# Editing a minibinder against a DUF11 protein

The target is a DUF11 domain-containing protein from Nostocales.

Target sequence: MKQIFMAGIGASLLLTTASFITNLSGVFHWQKFNIAVAQTPQKTQALKLVLAAEKQVLFKDQQGKQKVNWQALKGQAVVQSGDILRYTLTGENTSDRPLKNLTLNQPIPKGMIYILKSANFTGDAKITYSIDGGRSFVENPTLKVTLPNGKLETKPAPANAYTHIRLQLPLVAAKTKVKLTYQTQVR

Starting binder: MIKLAYTFVSIDGEDFGPFPLKLFKKSDAKNVLKEIKKDYEKQFGKPFKYELYLDDKGRYVVKNK

Predicted complex (target, then binder):
């Protein structure tokens, strides 16, 4: 049995387990160690999170028709302004017990613009968004816009206002995986 | 460009703080921790009560104060 977990409280001893890295989807995964806090239990020790990223690549098929492919971002991969990235956040409950009311607050990095409506999750979950740095989360963010005639109008928030994605799962059953995907564009 | 990868985790109403999603170079660690602290305090309106650092073997350690 291995264990390296982030639990808080003053524990610093590391129990080392060699980890095999499989990175087909790209972002530098944290690997080798979940650092064991030799204290206690428990809920974060049951949760394994992996983030992967892919870059959208356009190509033409044999008939000259433009197609989309996704290239895993590995190692020192370089992204450029305008590139479209797809992130996959995989969570696994590795324990024999359900996790109740799991909430993940995922920041959108300042160099990225969220692609509206790109977040996808299969299963019983609520996806909400913040446009105020994570102070509040709603399903359909809006802003008030002043029209040329001076009137205020409420409009959907623009993509570049999004700062965070929140995934809320009422239950993650024992020994199951969950997956959130979403897309950004590099500024 | 994607050096800053983390999420904030809560389970059953309990705040478990930041969960790093990739290793940070030792040279980047100070700036990354500063950004995580800033994001947490803006988001939750509470003092950041976690220490997150790399040990001598490049492994993450998270401590709750």
């Amino acid at each position: 049995m291995k264990q390296i977990f982030m639990a808080g409280i003053g524990a610093s001893l590391l129990l080392t387990t060699a980890s095999f890295i499989t990175n087909l989807s790209g972002v530098f995964h944290w690997q080798k160690f979940n650092i064991a806090v030799a204290q206690t239990p428990q809920k974060t020790q049951a949760l394994k999170l992996v983030l992967a990223a892919e870059k959208q690549v356009l190509f033409k098929d044999q008939q000259g028709k433009q197609k989309v492919n996704w290239q895993a971002l590995k190692g020192q991969a370089v992204v450029q302004s305008g590139d479209i990235l797809r992130y996959t956040l995989t969570g696994e409950n590795t324990s024999d017990r359900p996790l109740k009311n799991l909430t993940l607050n995922q920041p959108i990095p300042k160099g990225m613009i969220y692609i509206l409506k790109s977040a996808n999750f299969t299963g019983d979950a609520k996806i909400t968004y913040s446009i105020d740095g994570g102070r509040s989360f709603v399903e359909n963010p809006t802003l008030k816009v002043t029209l040329p005639n001076g009137k205020l109008e409420t409009k959907p928030a623009p993509a570049n206002a999004y700062t965070h994605i929140r995934l809320q799962l009422p239950l993650v059953a024992a020994k199951t995986k969950v997956k959130l995907t979403y897309q950004t564009q590099v500024r | 460009m994607i050096k800053l990868a983390y999420t904030f985790v809560s389970i059953d109403g309990e705040d478990f703080g930041p969960f790093p999603l990739k290793l940070f170079k030792k040279s980047d660690a100070k700036n990354v921790l500063k950004e995580i602290k800033k994001d947490y305090e803006k988001q939750f309106g509470k003092p950041f009560k976690y220490e997150l650092y790399l040990d001598d073997k490049g492994r993450y350690v998270v401590k709750n104060k």

Every structure and binding outcome here is computed, and none is measured.

## The helix and second strand

Think of the first trial, Gln43→Asn with Asn64→Tyr, as a large predicted downgrade from the reference, meaning the best design so far (here, the starting binder). Binder Gln43, in the helix, hydrogen-bonds to target Asn105 and lies against Gly134 and Phe137, while binder Asn64 has no steady contact. The variant cannot be placed reliably. Asparagine may be too short, but either edit could be responsible.

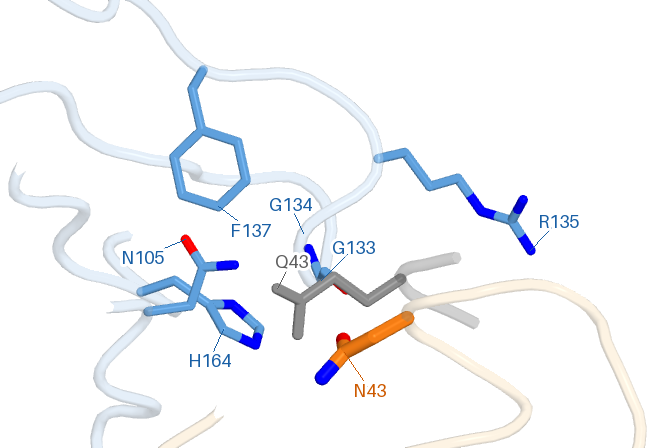
Gln43→Asn, with the old side chain gray, the new one orange, and target residues including Asn105 and Phe137 blue. In every panel, a dashed line is a polar contact in that particular model; the text goes by what most predictions agree on, which may be fewer bonds.

When introduced into this binder, Gln43→Lys and Arg59→Thr greatly impair predicted binding. Binder Arg59 only grazes target Ile35, and again the variant has no reliable pose. Unlike glutamine, lysine's charged side chain cannot accept a hydrogen bond, which may matter here.

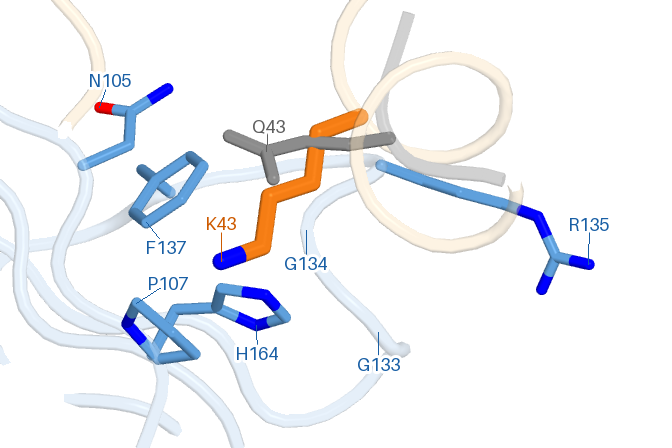
Gln43→Lys, overlaid on the earlier pose, near target Asn105 and Arg135.

Phe19→Gln with Lys63→Arg leaves the binder's predicted hold tighter, and both edits enter the reference. In the second strand, Phe19 rests against target Met6, Trp30 and Leu49, whereas glutamine only brushes Leu49 in a shifted pose. Binder position 63 has no steady contact either way, so the contacts do not explain the gain.

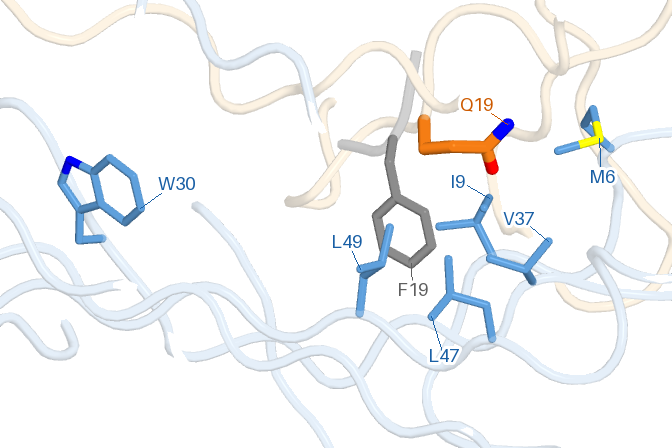
Phe19→Gln near target Met6, Trp30 and Leu49.

With the reference as the baseline, Pro20→Thr and Leu21→Pro raise predicted affinity, and both are kept. Binder loop position 21 trades target Leu49, Leu51 and Leu89 for Gln31 and Phe33, while position 20 begins to graze Phe33. Binder Thr7 gains contact with target Leu104 but loses a hydrogen bond to Asn105's backbone. Moving the rigid proline may reshape the loop and reseat the binder.

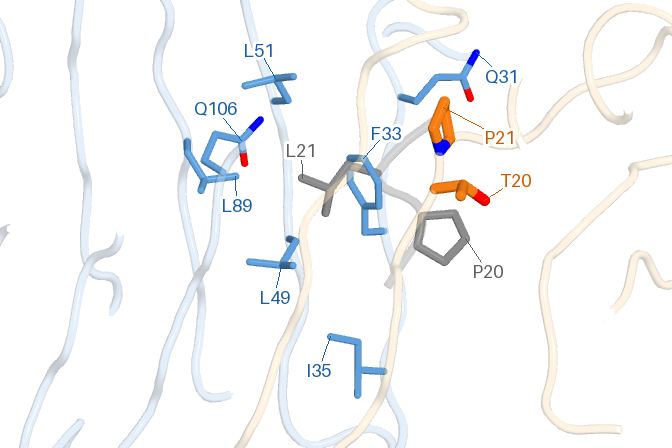
Pro20→Thr and Leu21→Pro near target Gln31, Phe33 and Leu49.

Against the reference, Lys22→Glu with Gln43→Asp is predicted to make a far poorer binder. Binder Glu22 gains a hydrogen bond to target Asn34, but position 43 loses those it now makes to target Asn105 and His164. Binder Asp39 also loses its bond to His164. All three replacements of Gln43 accompany large losses, suggesting that its length and neutral amide both matter, though none is tested alone.

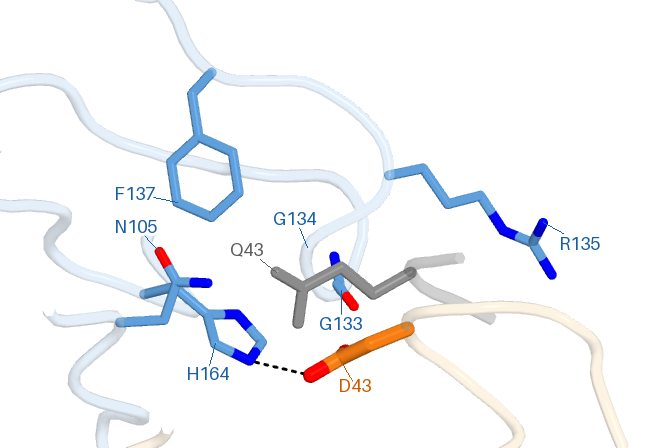
Gln43→Asp near target Asn105 and His164.

## Around the first two strands

According to the prediction, Ala5→Ile with Ile11→Leu makes the binder much worse at holding the target. Binder Ile5 meets target Leu51 more fully than alanine does, and position 11 still touches target Leu99 and Leu102. The pose shifts, but these contacts leave the loss unexplained.

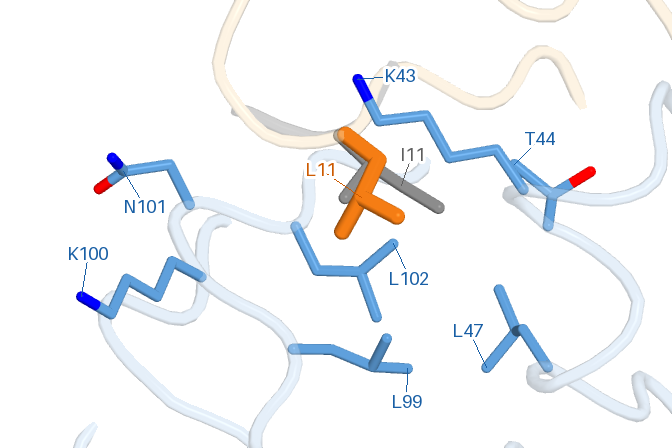
Ile11→Leu near target Leu99 and Leu102.

Think of Tyr6→Glu with Ser10→Phe as a large downgrade to predicted binding. Binder Tyr6 lies against target Pro107, and binder Ser10 pairs backbone to backbone with target Thr103. The variant has no dependable placement. Aromatic rings suit proline's surface, so losing tyrosine may hurt, as may the added bulk at position 10.

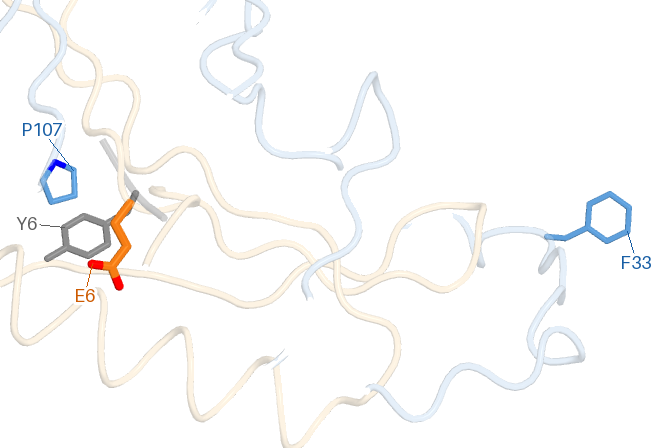
Tyr6→Glu near target Phe33 and Pro107.

When introduced together, Gly17→Tyr and Lys57→Asp improve modelled binding, and both carry forward. Binder Tyr17, in the second strand, just reaches target Thr44, while the old glycine and both residues at binder position 57 lack steady contacts. The benefit may be indirect: the pose shifts, and binder Phe16 leaves target Ile35 for Thr103 and Asn105.

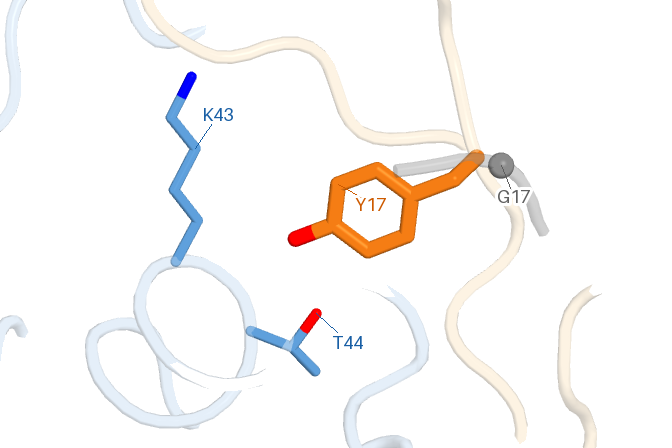
Gly17→Tyr near target Lys43 and Thr44.

## The first strand at position 7

Thr7→Val with Lys38→Glu leaves the predicted hold looser than the reference's. Binder Thr7 touches target Leu49 and Leu104 and hydrogen-bonds to Gln106. Valine, similarly shaped but lacking the hydroxyl, keeps only Leu104. On the binder's helix, Glu38 turns a like-charge encounter with target Lys110 into a salt bridge, yet the pair still loses.

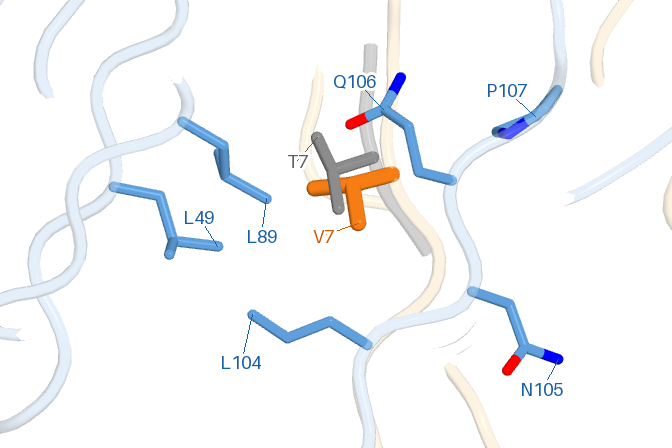
Thr7→Val near target Leu49, Leu104 and Gln106.

With the reference as the baseline, Lys3→Pro and Thr7→Val lower predicted affinity. Binder loop position 3 exchanges a faint touch on target Phe28 for contact with Pro109 and Met112. Binder Val7 again lacks the bond to target Gln106.

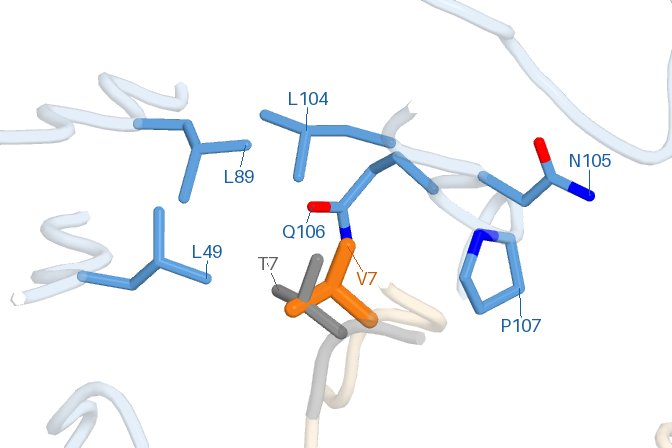
Thr7→Val with target Leu104 and Gln106.

Against the reference, Thr7→Val with Lys25→Pro is predicted to yield a poorer binder. Binder Pro25 newly skims target Gln76, and binder Pro21 gains target Val50 and Leu51. Valine once more gives up target Leu49 and Gln106.

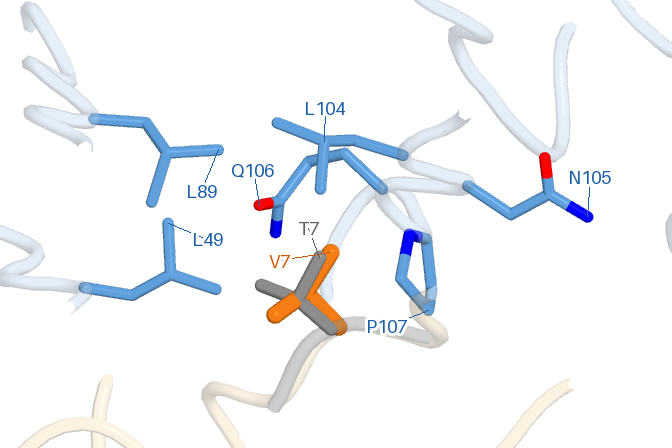
Thr7→Val beside target Leu49 and Gln106.

According to the prediction, Thr7→Val with Val61→Gly makes the binder worse at holding the target. In the binder's fourth strand, glycine removes a contact with target Val37. Binder Val7 touches target Leu104 and Asn105 but makes no bond to Gln106. Four losses with different partner edits implicate threonine's hydroxyl, without isolating it.

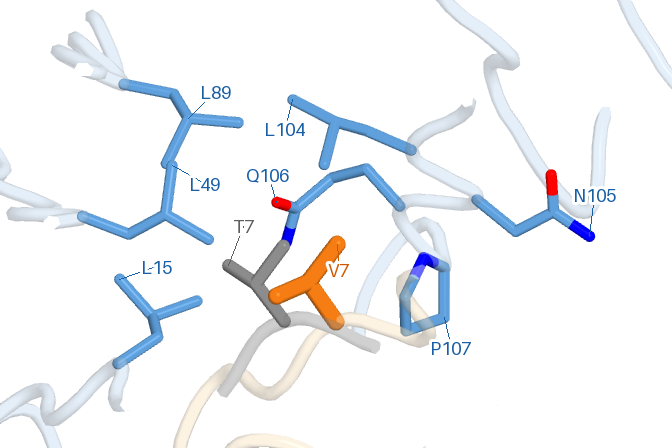
Thr7→Val near target Leu104, Asn105 and Gln106.

## Loops, helix and backbone pairing

Think of Ile2→Val with Phe44→Trp as a large predicted downgrade. Shortening binder Ile2 loses its hydrophobic contact with target Met112, while helix position 44 only brushes target Asn105 with either ring. The lost contact or tryptophan's bulk could be responsible.

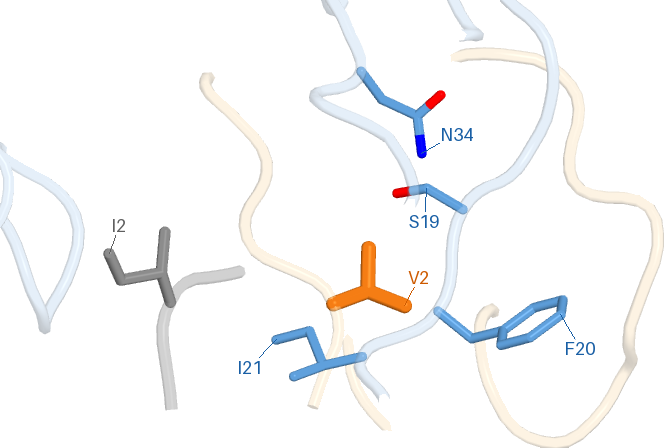
Ile2→Val, with the old binder overlaid on the new pose, near target Phe20 and Ile21.

When introduced into the reference, Ser10→Gly and Phe44→Asn sharply impair predicted binding. Binder Gly10 keeps the backbone bond to target Thr103, but position 44 loses its light contact and binder Gln43 loses its bond to target His164. Glycine may loosen the strand, or Phe44 may support the helix.

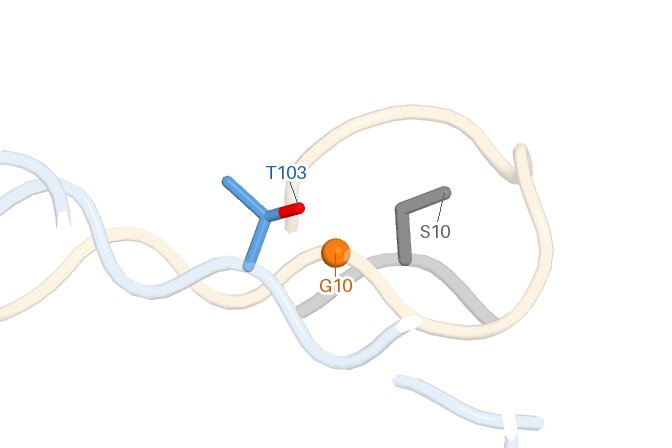
Ser10→Gly beside target Thr103.

Asp39→Ser with Asn64→Thr leaves the predicted hold much looser. Binder Asp39 hydrogen-bonds to target His164, whereas binder Asn64 scarcely reaches target Gln39. The variant's pose is uncertain, but short, uncharged serine plausibly makes a poorer partner for the histidine.

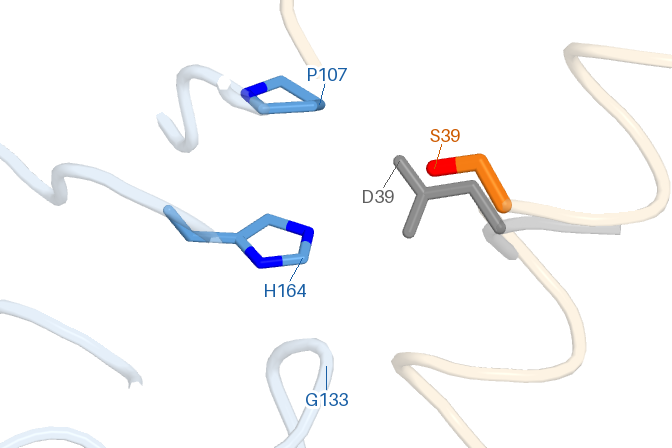
Asp39→Ser near target His164.

Relative to the reference, Ser10→Tyr and Gln19→Val greatly lower predicted affinity. Binder Tyr10 keeps the backbone bond and also leans on target Thr103. Binder position 19 still contacts target Leu49, but binder Thr7 no longer does. Preserving this backbone bond is apparently not enough, though the cause is unclear.

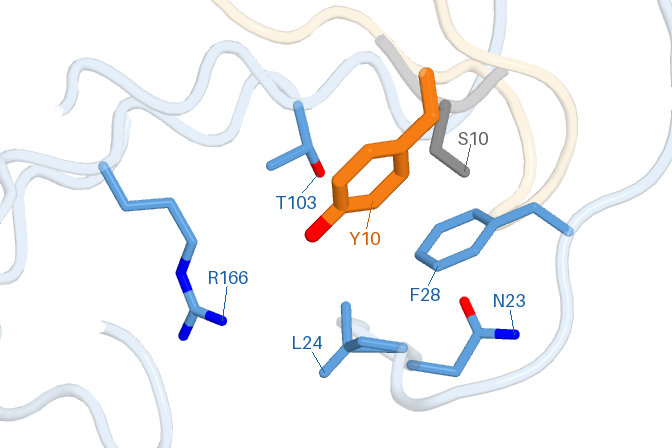
Ser10→Tyr near target Thr103 and Arg166.

Against the reference, Lys3→Asn with Glu14→Arg is predicted to give a far poorer binder. Binder Asn3 gains hydrogen bonds to the backbone of target Val27 and Gly111. The charge reversal at binder position 14 trades a salt bridge with target Lys43 for a hydrogen bond to Gln39, and binder Phe16 leaves target Thr103 and Asn105. Those losses may outweigh the gains.

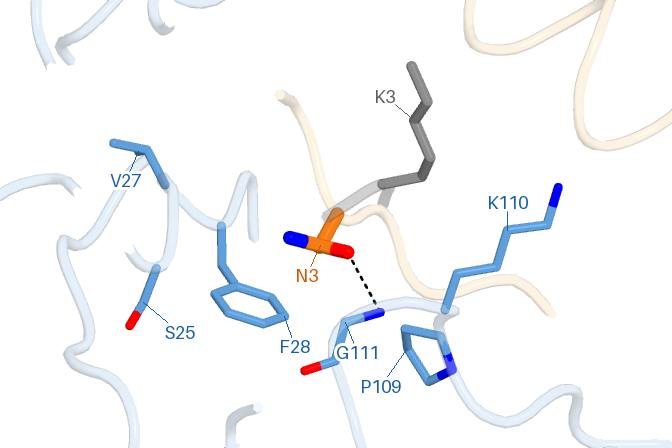
Lys3→Asn near target Val27, Phe28 and Gly111.

## What this target wants

The best design carries Phe19→Gln, Lys63→Arg, Pro20→Thr, Leu21→Pro, Gly17→Tyr and Lys57→Asp. It is predicted to bind far better than the start, with a confidently modelled interface.

Final binder: MIKLAYTFVSIDGEDFYPQTPKLFKKSDAKNVLKEIKKDYEKQFGKPFKYELYLDDDGRYVVRNK

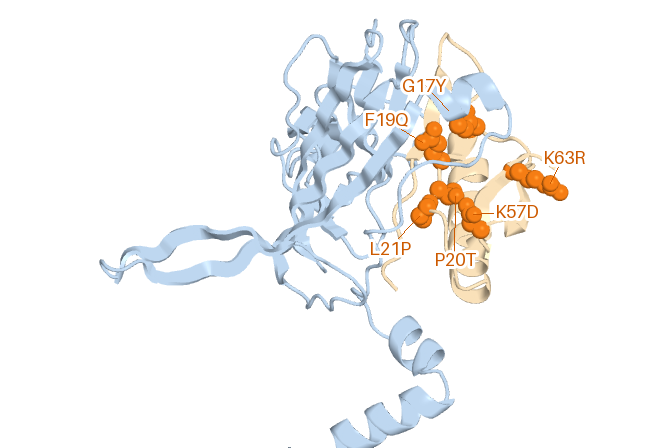
The final complex, with the target pale blue, the binder pale orange and side chains changed from the start as orange spheres.

The predictions favor a binder strand whose backbone, at positions 8, 10 and 12, pairs with target Asn105, Thr103, Asn101 and Lys100. Along this stretch they favor an aromatic ring at 6 against target Pro107, threonine at 7 for target Gln106, serine at 10, and branched hydrophobic Val9 and Ile11 against target Leu104 and Leu102.

On the binder's helix, they favor a carboxylate at 39 for target His164 and glutamine's long amide at 43 for target Asn105 and His164. In the loops, they favor an acid at 14 facing target Lys43, and hydrophobic Ile2 and Phe16.

The edits to avoid, on these predictions, remove those polar partners, put glycine or a large ring at 10, or replace Phe44. The predicted gains come from pairs that alter the second strand or its adjoining loop. Because every trial combines two edits, each single-position preference remains an inference.